The target was a beta-hydroxyacyl-ACP dehydratase from Companilactobacillus, a type of enzyme involved in bacterial fatty acid synthesis.

Target sequence, possibly a single domain of the protein: MTTKPENLIPQRYPFEFIDKFVRVEAGVEASAIKLISINEWFFSQDNPNNLIVPRPFVIEMMAQTGVGAILSLHEGENLNVFFGGIRNAMFFKDIVPGDVLNITVKMKKIKGKVGLGSGIVLRNEVVICKADLIFIIEG

Starting design, a 78-residue minibinder: DEDVYTFTATLTYDEDEDTLTETLTYDGDEGEPLELYEEMSEIIRLPDGRRARVTMSFYRNKNGEVVKTKREYQFLKN

Co-folded model of the target and the binder:
Amino acid sequence: MTTKPENLIPQRYPFEFIDKFVRVEAGVEASAIKLISINEWFFSQDNPNNLIVPRPFVIEMMAQTGVGAILSLHEGENLNVFFGGIRNAMFFKDIVPGDVLNITVKMKKIKGKVGLGSGIVLRNEVVICKADLIFIIEG
Amino acid sequence: DEDVYTFTATLTYDEDEDTLTETLTYDGDEGEPLELYEEMSEIIRLPDGRRARVTMSFYRNKNGEVVKTKREYQFLKN
């Protein structure tokens, strides 16, 4: 089940760091895809032979995927979800143009106004990044 | 080689400016000044119906790597 990010999350270009949701299970899990283009704005023009996706953007991709999982649970409730924290971030491989990233965030716990999620990023079934994410639910 | 990277993420609210700020920073050798590399703003409508000016700021170290992001939601009056 796929959808465009603008149908689920409020971020728009250039703040959309994922290309589409490929699976959303409300309040439980979301998976998204990001294709890494050589023309991404965050690549440095000063070093064109070493284009590596900066790690904060990878975390943002996971955060937006997790926001989608939470918002899908609360359709029609007009709640806001913000990214509020991160723990145990691990990066195993660099990400370069031409990579196709599969991003999955599983919600581990939603307690009061705090959501805890576990994020993983894959390229060709190889783990690129993992992180624990903290979300703040307002409203 | 497993490297555990330390990132600090904070979420703060400024009542005087009615602004919510998310900051994500790589907690490496701090002491080096960071350069503002790119800043972008857009007005969005939040799910609760409020409008906000969202500004994302990206900071890079001396090696040209983005190591800090800041996202500010300045809530707009209707």

The site comprised target strand residues around Phe82 to Ile86, a helical stretch including Arg55 to Glu60, and loops including Pro10 to Phe17. The binder covered it with five strands and their loops, and all mutations below were made in the binder. Every structure and outcome here was computed, and no affinity was measured.

## Design 1

Mutating leucine 11 to glutamine, valine 54 to tyrosine and phenylalanine 58 to tyrosine was predicted to diminish binding. Binder Leu11 had rested against target Gly84 and Ile136, whereas glutamine only grazed that area. Both tyrosines kept their predecessors' partners, with Tyr54 also reaching target Gln11. A polar group on a hydrophobic patch may have been the cost, though the mutations were not separated. The starting design was kept.

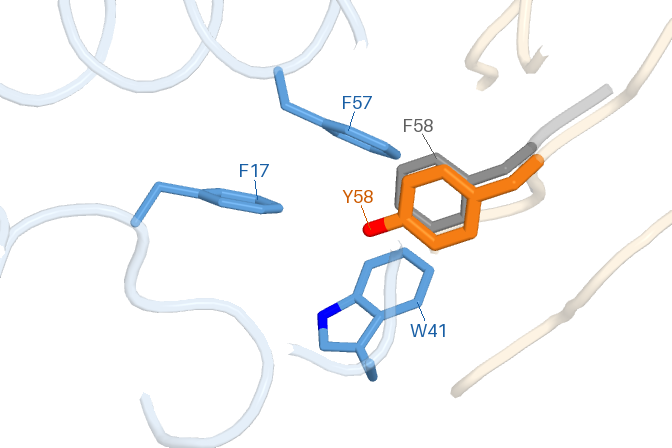
Phenylalanine 58 to tyrosine near target Phe17, Trp41 and Phe57, with the old side chain in gray, the new one in orange and target residues in blue. Here and below, any dashes link polar atoms that lie close in one sampled model; some don't hold up in repeat predictions, and the text doesn't count them.

## Design 2

With proline 47 to leucine, arginine 50 to histidine and phenylalanine 58 to leucine, the design was predicted to bind much more weakly and was dropped. No reliable complex emerged. In the starting design, binder Pro47 had touched target Pro10, Asn78 and Leu79, Arg50 had formed a salt bridge with target Glu138, and Phe58 had met target Trp41 and Phe57. Losing loop rigidity, a charge pair or an aromatic ring could each have mattered.

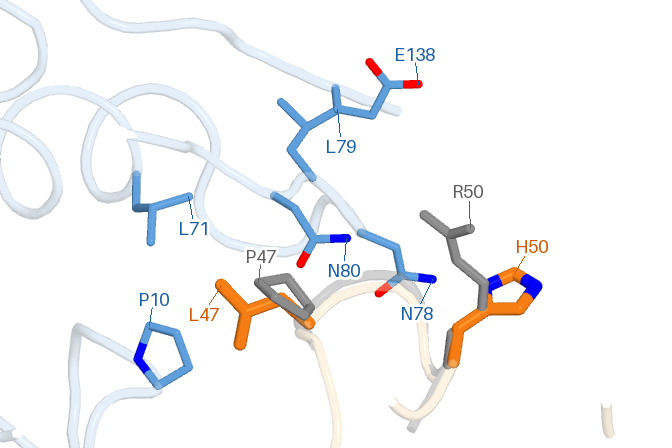
Proline 47 to leucine and arginine 50 to histidine, with target Pro10, Asn78, Leu79 and Glu138.

## Design 3

Isoleucine 44 to glutamate together with valine 66 to isoleucine was predicted to be neutral. Binder Glu44 skimmed the target loop around Arg12 without a firm interaction, while Ile66 kept valine's contact with target Pro54 and extended to Phe57. The extra packing brought no net benefit, and neither mutation was retained.

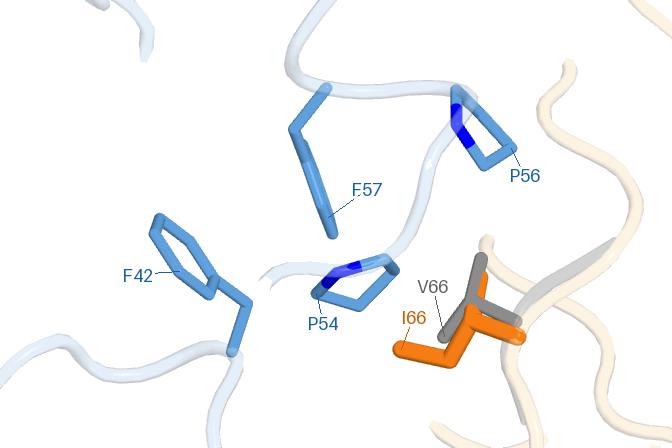
Valine 66 to isoleucine beside target Pro54, Pro56 and Phe57.

## Design 4

Aspartate 3 to glycine and methionine 56 to lysine gave a design that ranked worse than the start and was set aside. Binder position 3 lay only loosely against target Met90 and Phe91 either way. Binder Met56, however, had nestled against target Phe15 and Phe17, and lysine hardly reached Phe17. That lost hydrophobic contact seemed the likelier cause.

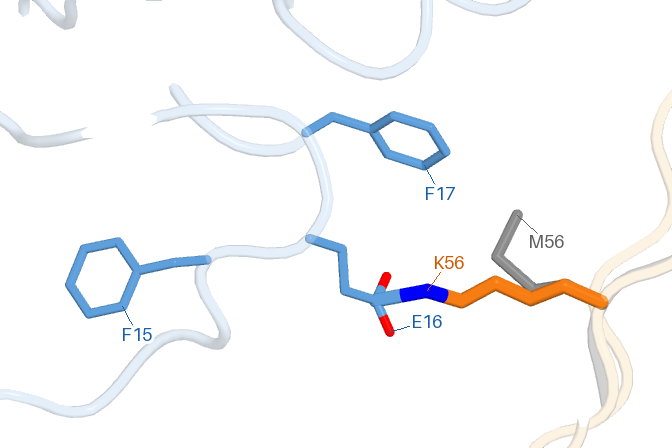
Methionine 56 to lysine near target Phe15, Glu16 and Phe17.

## Design 5

The combination of leucine 46 to glutamate, proline 47 to methionine and valine 54 to lysine was predicted to be strongly deleterious and was discarded. The binder could no longer be placed with confidence. Its Leu46 had only brushed target Asn80, but Pro47 had lain against the target's loops and Val54 against target Phe15. Adding charges at nonpolar positions and removing the proline were both plausible causes.

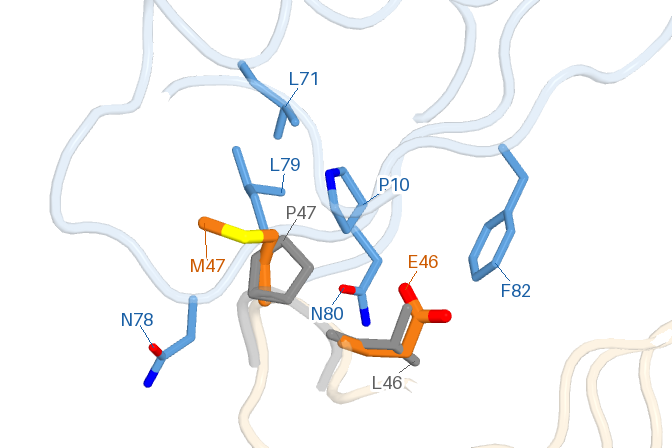
Proline 47 to methionine and leucine 46 to glutamate, with target Pro10, Leu79, Asn80 and Phe82.

## Design 6

Glutamate 38 to lysine, alone, left predicted binding about the same. The binder's lysine lay against target Trp41, which glutamate had scarcely reached. Lysine's long carbon chain can suit an aromatic surface, but the contact made no clear difference here, and the starting design remained the best so far.

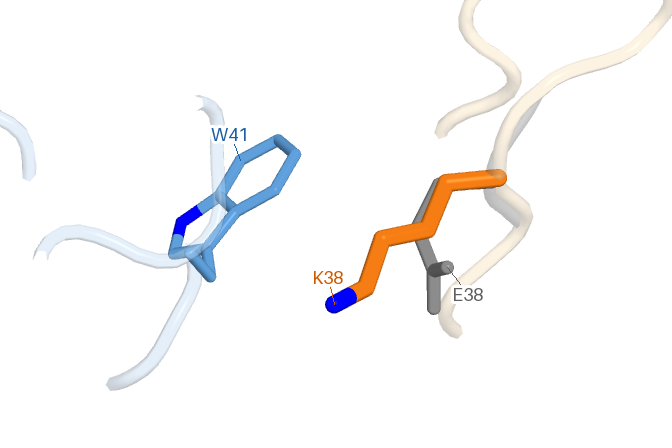
Glutamate 38 to lysine next to target Trp41.

## Design 7

Changing only arginine 71 to methionine was predicted to weaken binding. Binder Arg71 had formed a salt bridge with target Glu60, to which the uncharged methionine offered only a glancing contact. Binder Met56 now touched Glu60, but could not balance its charge either. This suggested that the helical glutamate needed a positive partner, and the arginine stayed.

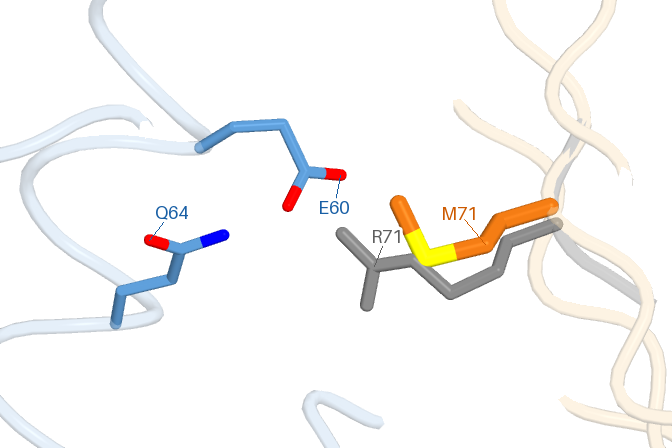
Arginine 71 to methionine facing target Glu60 and Gln64.

## Design 8

Tyrosine 26 to glutamate, glutamate 42 to lysine and isoleucine 44 to glutamate were together predicted to boost binding greatly. Binder Tyr26 had made no stable contact, whereas Glu26 formed a salt bridge with target Arg55. Binder Lys42 hydrogen-bonded to the backbone of target Tyr13, where glutamate had simply leaned on Phe15, and binder Glu44 bonded to the backbone of target Arg12.

Exposed loop backbone offers polar groups for such side chains to satisfy. Glu44 had made no such bond in design 3, so it may have depended on having lysine rather than another glutamate beside it. No one mutation could be credited, and all three were carried forward in the new best design so far.

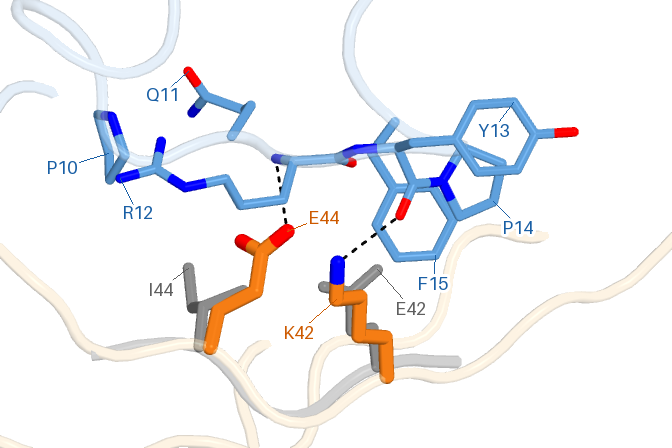
Glutamate 42 to lysine and isoleucine 44 to glutamate along the target loop from Pro10 to Phe15.

## Design 9

Glutamate 38 to lysine, now added to design 8, ranked better and was carried forward. Both side chains lay against target Trp41, while binder Lys42 traded its backbone hydrogen bond for contact with target Pro14. These shifts did not clearly explain the gain. Since the same mutation had been neutral in design 6, its value apparently depended on the surrounding sequence, perhaps on its charge.

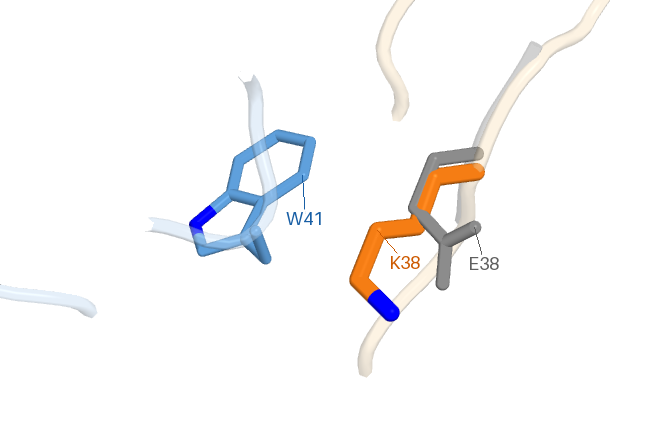
Glutamate 38 to lysine against target Trp41.

## Design 10

Methionine 56 to lysine on its own was predicted to bind much more weakly than design 9. The binder's lysine gave up methionine's contacts with target Phe15, Phe17 and Glu60 and formed a salt bridge with target Glu16. Binder Met40 and Lys42 also lost touch with Phe15. The new charge pair evidently could not replace hydrophobic cover for this aromatic patch, and the methionine was kept.

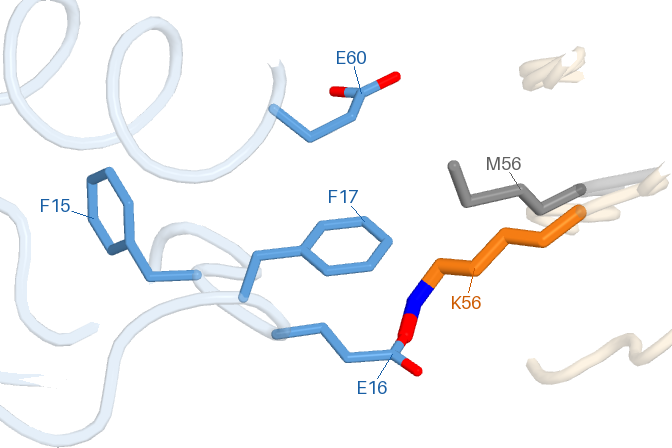
Methionine 56 to lysine among target Phe15, Glu16, Phe17 and Glu60.

## Design 11

Glutamate 22 to leucine with tyrosine 73 to phenylalanine was predicted to be deleterious, so design 9 stood. Binder Glu22 had hydrogen-bonded to target Tyr13 and touched Phe82, whereas leucine lay against Phe83 and Gly84. Binder Phe73 held on to target Phe82 but lost Pro14. Both mutations removed polar groups, which this part of the site may have needed despite its aromatic character.

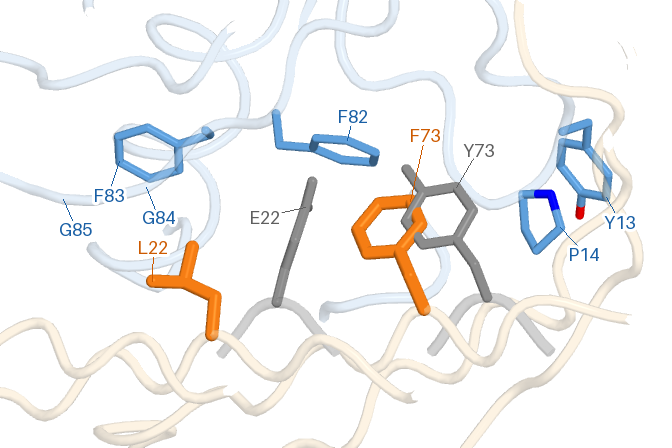
Glutamate 22 to leucine and tyrosine 73 to phenylalanine, with target Tyr13, Pro14, Phe82, Phe83 and Gly84.

## Design 12

With threonine 8 to leucine and threonine 69 to isoleucine, the design was predicted to bind more tightly than design 9 and became the best so far. Binder Leu8 only brushed target Ile86. Binder Ile69 gave up threonine's hydrogen bond to target Glu60 but covered Pro56 as well as Phe57, a nonpolar surface suited to isoleucine. Binder Lys42 and Glu44 also regained their bonds to the target backbone. Either mutation could have contributed, and both were retained.

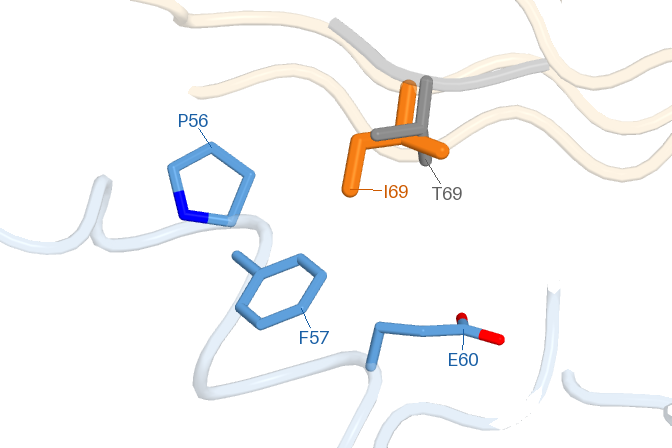
Threonine 69 to isoleucine beside target Pro56, Phe57 and Glu60.

## Design 13

Tyrosine 5 to isoleucine and arginine 60 to glutamate ranked far worse than design 12 and were rejected. Binder Ile5 preserved tyrosine's contacts with target Arg55 and Phe91 and its backbone bond to Ala89. Binder Arg60 had lain loosely near target Asp46, so reversing its charge may have been unfavorable. Binder Glu44 also lost its bond to target Arg12, but the contacts did not account well for so large a drop.

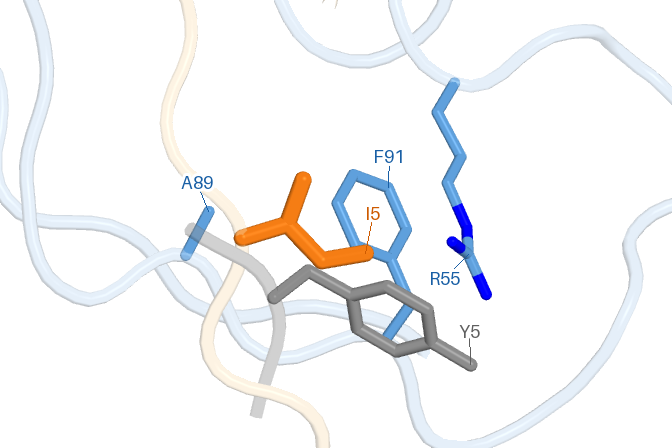
Tyrosine 5 to isoleucine with target Arg55, Ala89 and Phe91.

## Design 14

Glutamate 22 to asparagine, paired with methionine 56 to lysine, was predicted to diminish binding and was not kept. Binder Asn22 maintained glutamate's hydrogen bond to the backbone of target Phe83 but lost contact with Phe82. Binder Lys56 again left target Phe15 and Phe17 for Glu16, and binder Lys42 and Glu44 lost their bonds to the target loop. Given design 10, the lysine probably sufficed to explain the decline.

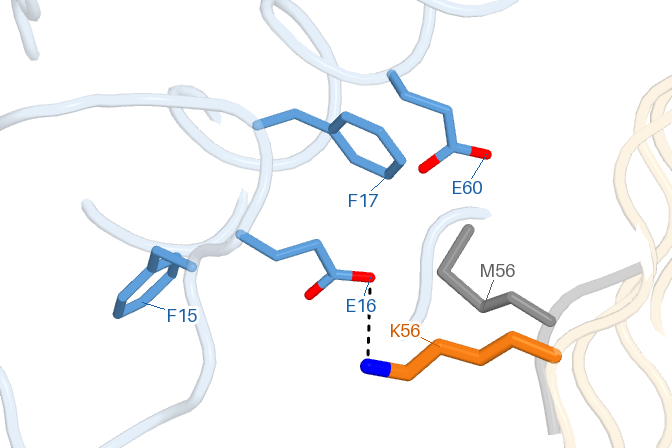
Methionine 56 to lysine, with target Phe15, Glu16, Phe17 and Glu60.

## Design 15

Arginine 60 to glycine and asparagine 63 to aspartate were predicted to be strongly deleterious, leaving design 12 in place. The modelled binding mode became unreliable, although binder Arg60 had only grazed target Asp46 and binder Asn63 had no lasting contact. Contacts therefore explained little. As in design 13, the binder lost positive charge near Asp46, and glycine may also have loosened the strand.

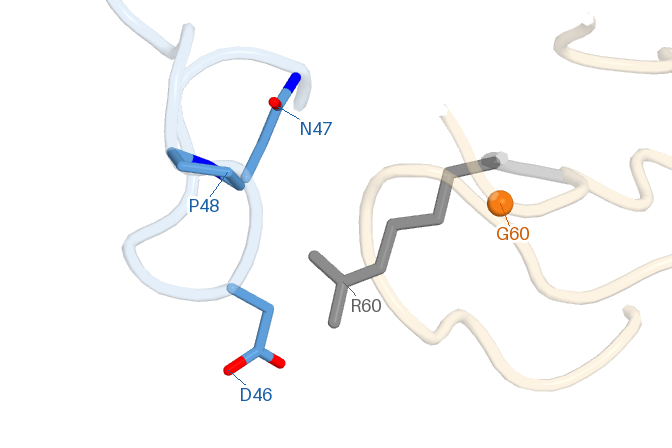
Arginine 60 to glycine, with the variant laid onto the earlier design's pose near target Asp46, Asn47 and Pro48.

## Design 16

The design with valine 4 to proline and glutamate 44 to glutamine was predicted to bind more weakly and was not pursued. Binder Pro4 lost valine's contact with target Met90, and neighboring Asp3 lost its backbone bond to target Phe91. Proline fits poorly in strands and may have disturbed this pairing. Binder Gln44 bonded to the backbone of target Pro10 instead of Arg12, so it too could have contributed.

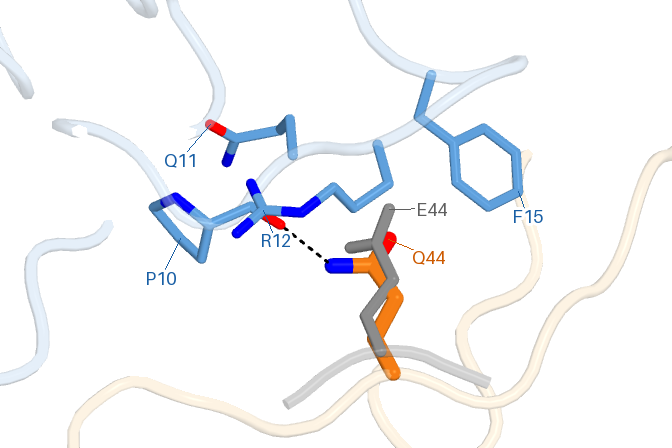
Glutamate 44 to glutamine near target Pro10, Gln11, Arg12 and Phe15.

## Design 17

Phenylalanine 7 to tryptophan and lysine 42 to isoleucine ranked far worse than the best design so far and were dropped. Binder Trp7 met the same target residues as phenylalanine, namely Arg55, Pro56, Ile59, Ile86, Ala89 and Phe91, though its larger ring may have crowded them. Binder Ile42 lay against the target loop but could not make lysine's hydrogen bond to the Tyr13 backbone, and binder Glu44 lost its bond to target Arg12. Crowding and the lost polar interactions were both possible causes.

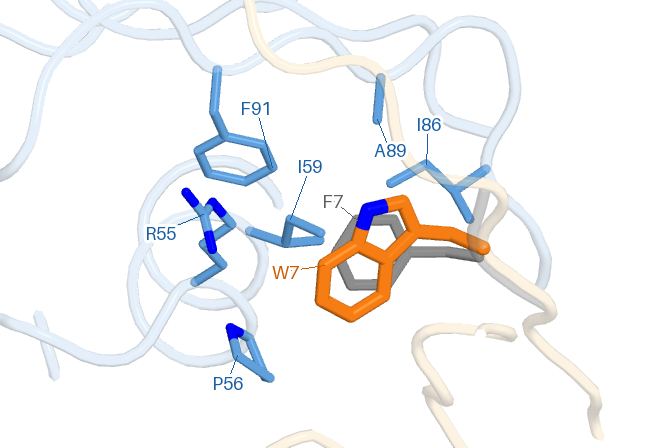
Phenylalanine 7 to tryptophan among target Arg55, Pro56, Ile59, Ile86, Ala89 and Phe91.

## What the predictions favored

Design 12 was the best overall, ranking far better than the start with a confidently predicted interface. It carried threonine 8 to leucine, tyrosine 26 to glutamate, glutamate 38 to lysine, glutamate 42 to lysine, isoleucine 44 to glutamate and threonine 69 to isoleucine.

Final sequence: DEDVYTFLATLTYDEDEDTLTETLTEDGDEGEPLELYKEMSKIERLPDGRRARVTMSFYRNKNGEVVKIKREYQFLKN

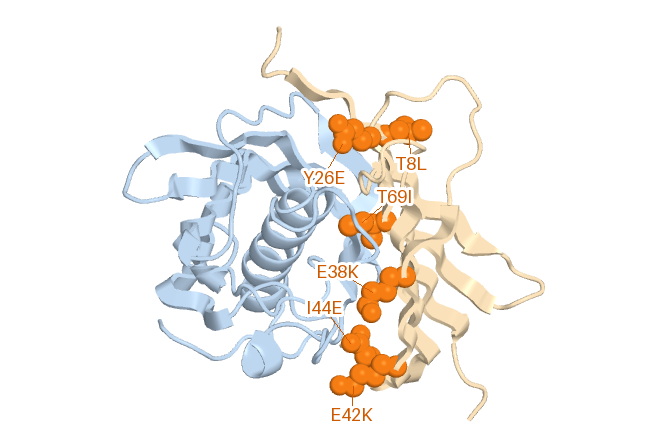
The final complex, with the target in pale blue, the binder in pale orange and side chains that differ from the start as orange spheres.

The predictions favored hydrophobic cover for the target's nonpolar patches: binder Met56, supported by Met40, Val54 and Phe58, over target Phe15, Phe17 and Trp41; binder Phe7 between the helix and Phe91; binder Leu11 by Ile136; and binder Ile69 on Pro56 and Phe57. Around these, they favored charge pairs from binder Arg71, Glu26 and Arg50 to target Glu60, Arg55 and Glu138, respectively. Long polar side chains suited the exposed target backbone, with binder Lys42 and Glu44 at Tyr13 and Arg12, and binder Glu22 at Phe83.

Single mutations supported methionine at binder position 56, arginine at 71 and, depending on context, lysine at 38; the other preferences rested on grouped mutations or modelled contacts. The predictions argued most clearly against a positive charge at 56 or the loss of one at 71. More tentatively, they disfavored replacing binder Pro47 or Arg60, enlarging Phe7, putting proline in the first strand, or making positions 22 and 42 hydrophobic.